Designing a minibinder for a Deinococcus DNA-binding protein

The starting design is a 67-residue minibinder that lays its first helix against the target, a DNA-binding protein from Deinococcus. All structures and binding outcomes here come from computation rather than measurement.

Target sequence: MSQSKADLSIPRAVQDNACEGLRLREEHGFGGTEVGEHMAEQLAAGGALSEEEVRHVAQYFPRHAHDNLGQTGEGGDKPSRGYIAWLLWGGDEGRAWSEKAVAALDGEE

Starting binder: QELNPYLDDYVADLVDAAQDYLEAGMSVEEYVEMIRRSVRRDPNLGYNDEVIERARERLAERQAAAA

Along that helix, binder Y10 and D13 hydrogen-bond to target R63 and H64, respectively. Binder D16 bonds to the backbone of target G32, and binder Y21 to that of target H66 and N68. Binder D20 and E23 form salt bridges with target R81, while loop residues Y6, L45 and Y47 extend the binder's footprint. All mutations below are in the binder.

Should L45Q be avoided?

Prediction: Not necessarily; it's neutral. In this loop, leucine rests against target P62, whereas glutamine leans on target R63, apparently an even trade. The starting design remains the current lead.

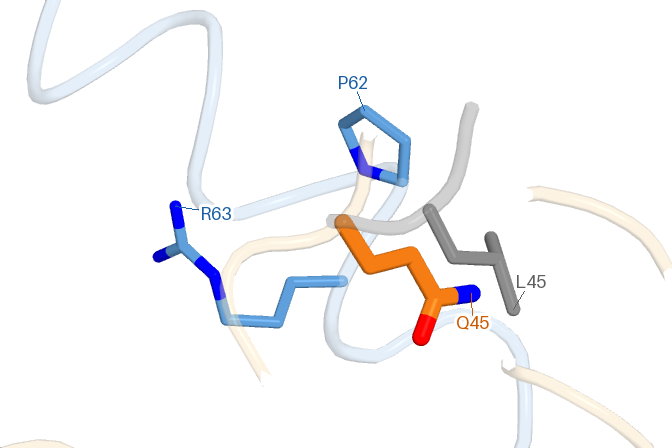
L45Q beside target P62 and R63, with the old side chain gray, the new one orange and target residues blue. In every panel, a dashed line is a polar contact in that particular model; the discussion ignores those that don't recur across predictions.

May I ask whether A17L is bad news for binding?

Prediction: Yes, it's bad news. The first-helix alanine only grazes target D67, and with leucine the binder cannot be placed reliably. Space here may be limited.

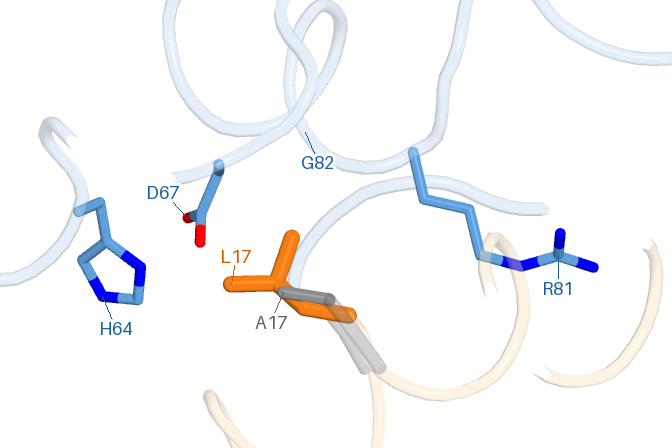
A17L with target H64, D67, R81 and G82.

Is binding lower or higher after Y10L?

Prediction: Lower. Tyrosine lies against target R63 and hydrogen-bonds to it. Leucine has neither ring nor hydroxyl, which may explain the loss, though its own placement is uncertain.

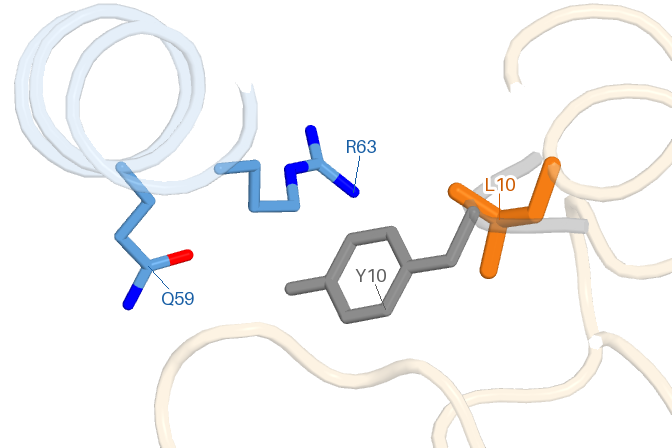
Y10L with target Q59 and R63.

Is the L45I variant an improvement or a regression over the current lead?

Prediction: Neither; it performs on par. Like glutamine, isoleucine exchanges contact with target P62 for R63, suggesting that this loop position does not specifically need leucine. The mutation is not kept.

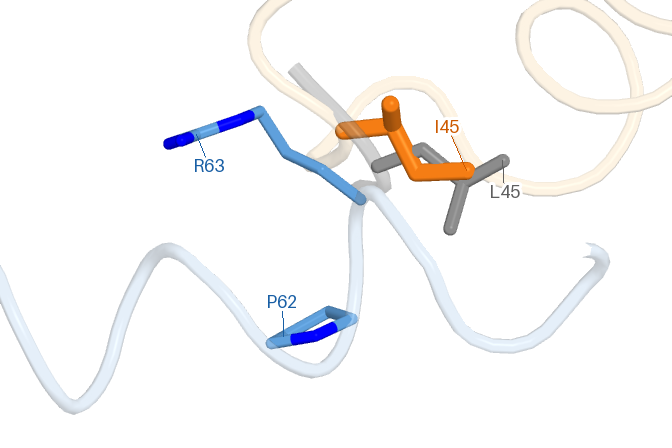
L45I with target P62 and R63.

Should M34R be avoided?

Prediction: No, it boosts modelled binding. Methionine on the second helix hardly reaches target H66, while arginine hydrogen-bonds to that residue's backbone. A long hydrogen-bond donor seems suited to spanning this gap. This variant becomes the current lead.

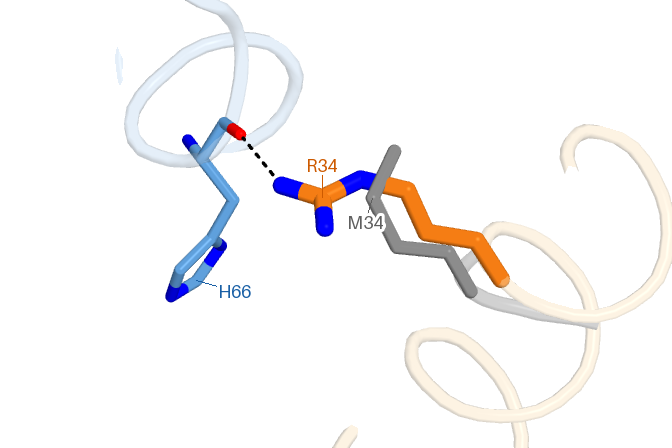
M34R with target H66.

Would A17H be bad news for binding?

Prediction: Yes, it would. Unlike alanine, histidine hydrogen-bonds to target H64 and D67 and also touches G82 and A85. However, binder D13 loses its packing against target H64, and binder D20 against target N68. Together with the leucine result, this suggests that bulk here disturbs the surrounding fit.

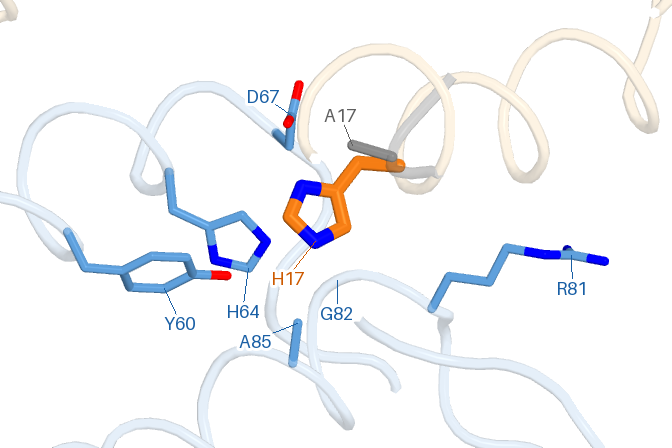
A17H with target Y60, H64, D67, R81, G82 and A85.

Is binding lower or higher after E23Y?

Prediction: Much lower. The first-helix glutamate pairs with positively charged target R81. Neutral tyrosine cannot replace that salt bridge, a likely reason no dependable bound arrangement emerges.

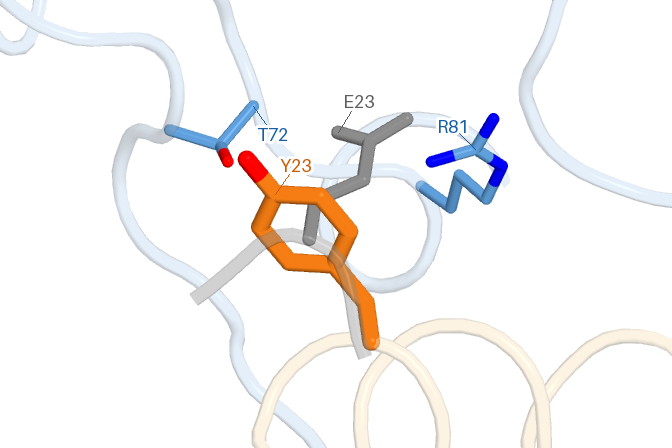
E23Y with target T72 and R81.

In terms of binding, is D16L an improvement or a regression?

Prediction: A large regression. Aspartate on the first helix nestles against target G32 and R81, hydrogen-bonding to the glycine's backbone. A leucine side chain cannot make that bond, which may contribute, but the modelled complex is too uncertain to tell.

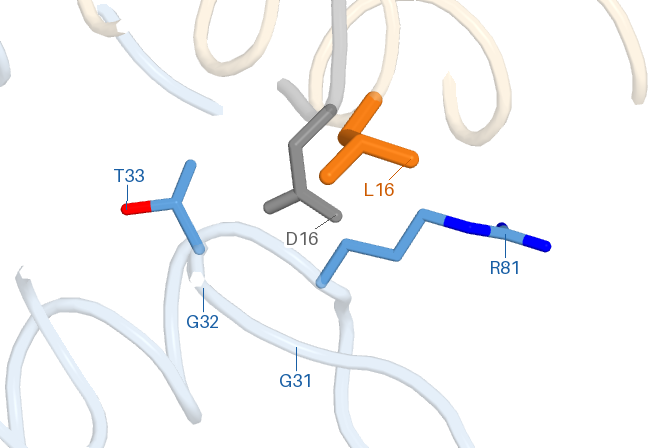
D16L with target G31, G32, T33 and R81.

Should Y10D be avoided?

Prediction: Yes, expected binding drops. Despite its complementary charge, aspartate only brushes target R63, losing tyrosine's hydrogen bond and packing. As with leucine, the missing reach and flat ring probably matter.

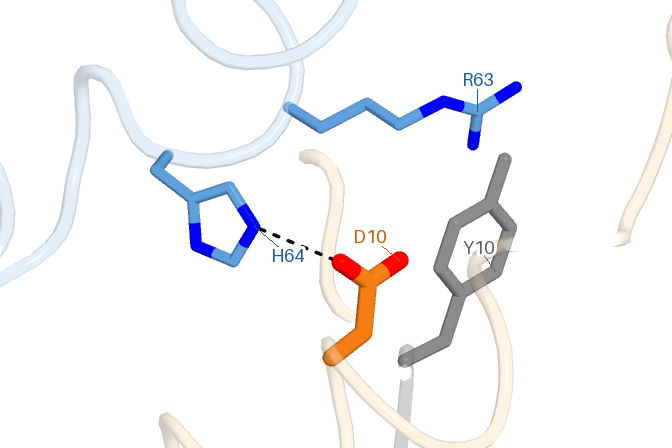
Y10D with target R63 and H64.

May I ask whether Q19M is bad news for binding?

Prediction: No, neither good nor bad. Both side chains lean from the first helix onto target R81, so glutamine's amide appears dispensable. The current lead keeps Q19.

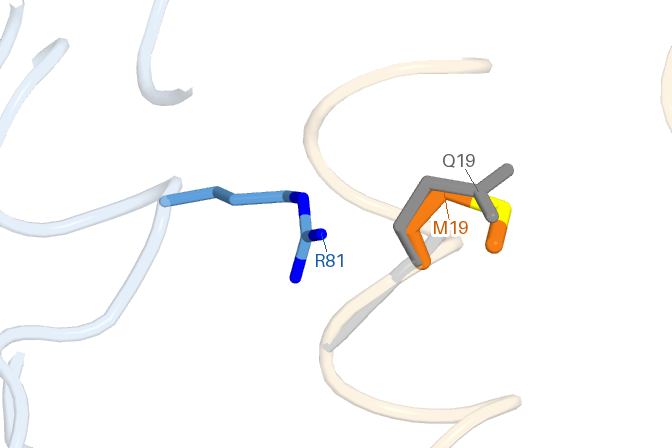
Q19M with target R81.

Is binding lower or higher after E23K?

Prediction: Much lower. Lysine puts a positive charge where glutamate pairs with target R81, plausibly turning attraction into repulsion. The variant finds no convincing position on the target.

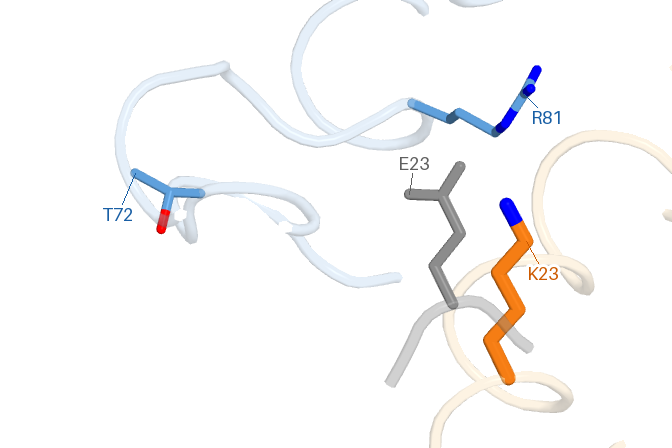
E23K with target T72 and R81.

Is Y47A an improvement or a regression over the current lead?

Prediction: A regression. The loop tyrosine lies against target R63 and bonds to its backbone, whereas alanine, presumably too short, keeps no lasting contact. Binder D20 also loses its packing against target N68.

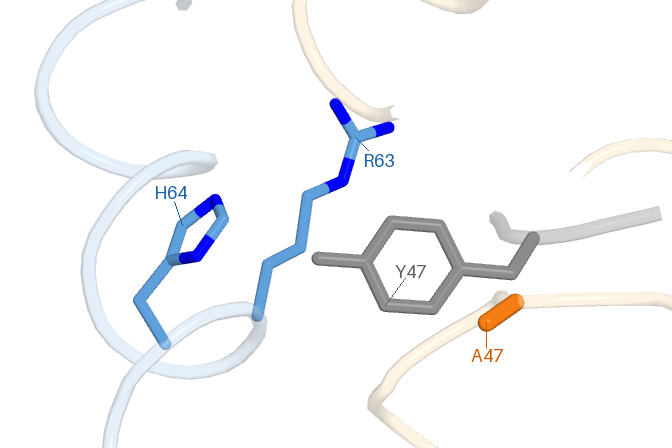
Y47A with target R63 and H64.

Should D13E be avoided?

Prediction: No, it boosts computed binding. In the current lead, this first-helix aspartate forms a salt bridge with target R63 and touches H64. Glutamate keeps both contacts, hydrogen-bonds to target H64 and reaches T33 and Y60, so its extra carbon seems to place the same charge better. Binder D9 also gains a hydrogen bond to target T33, and binder D16 a contact with target G31. The current lead becomes M34R+D13E.

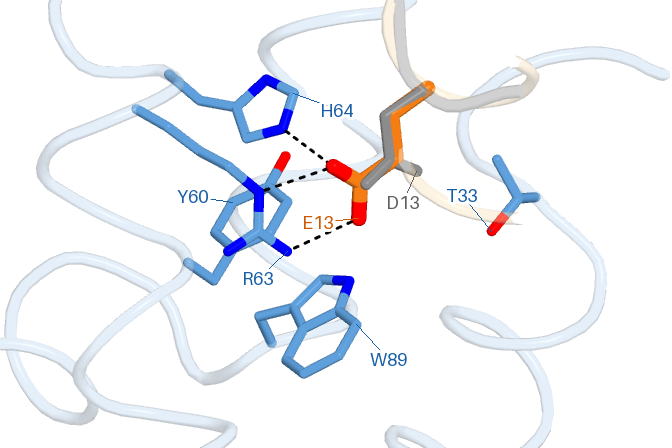
D13E with target T33, Y60, R63, H64 and W89.

Is E23H bad news for binding, if I may ask?

Prediction: Yes, very bad news. Glutamate now hydrogen-bonds to target T72 as well as pairing with R81, and histidine holds neither. Binder D16 gains a salt bridge to target R81 but leaves G31, while binder D20 loses its contact with target N68 and its bond to the G82 backbone. The new bridge apparently cannot compensate.

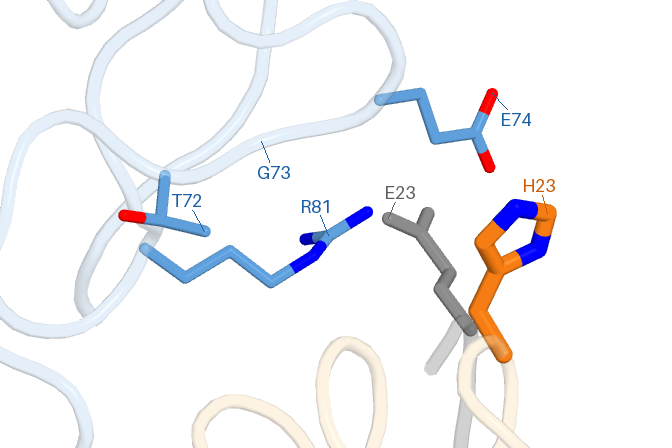
E23H with target T72, G73, E74 and R81.

Is binding lower or higher after L45R?

Prediction: Lower. The loop leucine touches target P62 and R63. Arginine bonds to the target's R63 backbone, lies against R63 and H66, and forms a salt bridge with D67. Yet binder D16, D20 and Y21 lose packing against target G31, N68 and D67, respectively. The loop's gains may come at the first helix's expense.

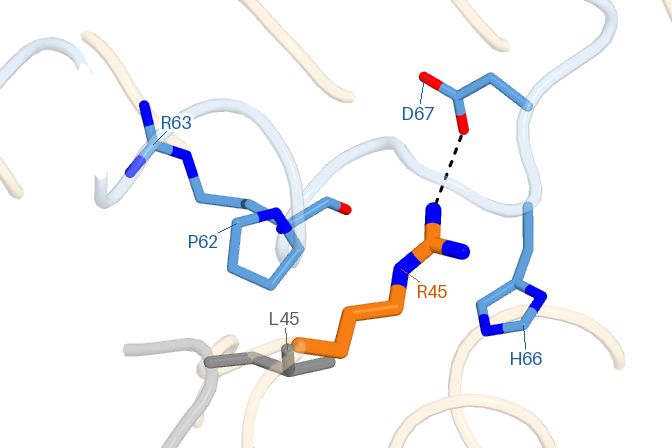
L45R with target P62, R63, H66 and D67.

In terms of binding, is S38I an improvement or a regression?

Prediction: An improvement. Serine on the second helix scarcely meets target H66, while isoleucine settles against it, probably because a larger nonpolar side chain fills the gap. The current lead becomes M34R+D13E+S38I.

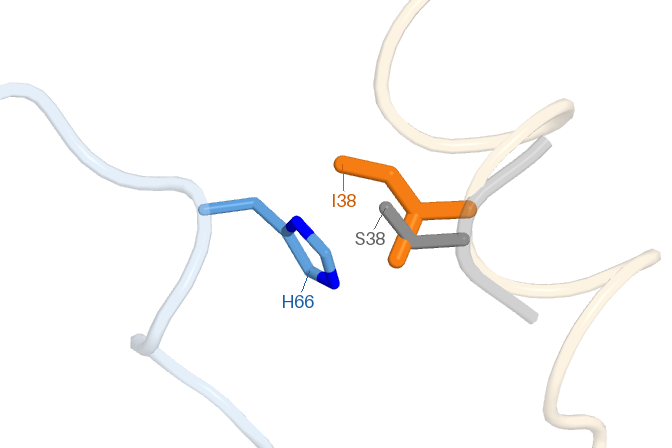
S38I with target H66.

Should N48M be avoided?

Prediction: Yes, modelled binding drops sharply. The loop asparagine has no persistent target contact. Methionine reaches target R63, but binder Y10 loses its hydrogen bond to that arginine and binder Y47 its packing, suggesting competition for the same partner. Binder E23 also loses its bond to target T72, although binder Y6 gains one to target E52.

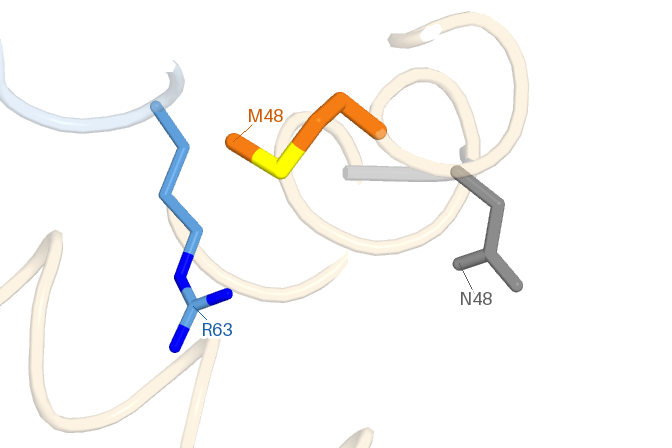
N48M with target R63.

May I ask whether D16Q is bad news for binding?

Prediction: Yes, it's bad news. Glutamine preserves aspartate's packing against target G31, G32 and R81 and its bond to the G32 backbone, so the contacts do not explain the result. Like leucine, it removes a negative charge near target R81, which may matter.

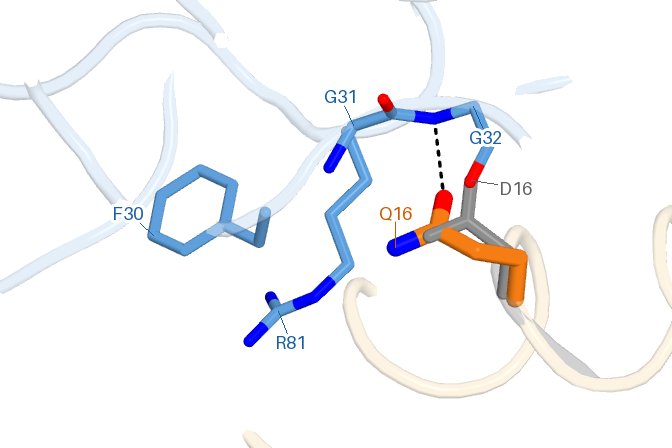
D16Q with target F30, G31, G32 and R81.

The best design overall is D13E+M34R+S38I, predicted to bind far better than the starting design.

Final binder: QELNPYLDDYVAELVDAAQDYLEAGMSVEEYVERIRRIVRRDPNLGYNDEVIERARERLAERQAAAA

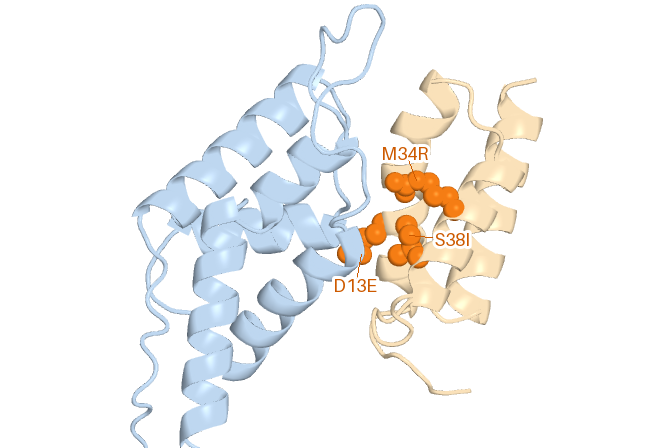
The whole final complex, with the target pale blue, the binder pale orange and the side chains of D13E+M34R+S38I as orange spheres.

What does this target want from a binder? The predictions favor an acidic first helix facing target R63 and R81. On the binder, that means glutamate at 13 for reach, aspartate at 16, and glutamate at 23, where tyrosine, lysine and histidine all fare far worse. Binder D20 and Y21 also sit firmly in the modelled interface, though neither is varied. Tyrosines at binder positions 10 and 47 are favored against target R63, as are a long hydrogen-bond donor, R34, and a nonpolar side chain, I38, on the binder's second helix beside target H66.

Binder position 19 tolerates methionine, and 45 glutamine or isoleucine, without predicted gain. The predictions disfavor removing the binder's acids at 16 and 23, shrinking its tyrosines at 10 and 47, or placing bulk at 17, arginine at 45 or methionine at 48. New contacts appear to help when they leave the established ones intact.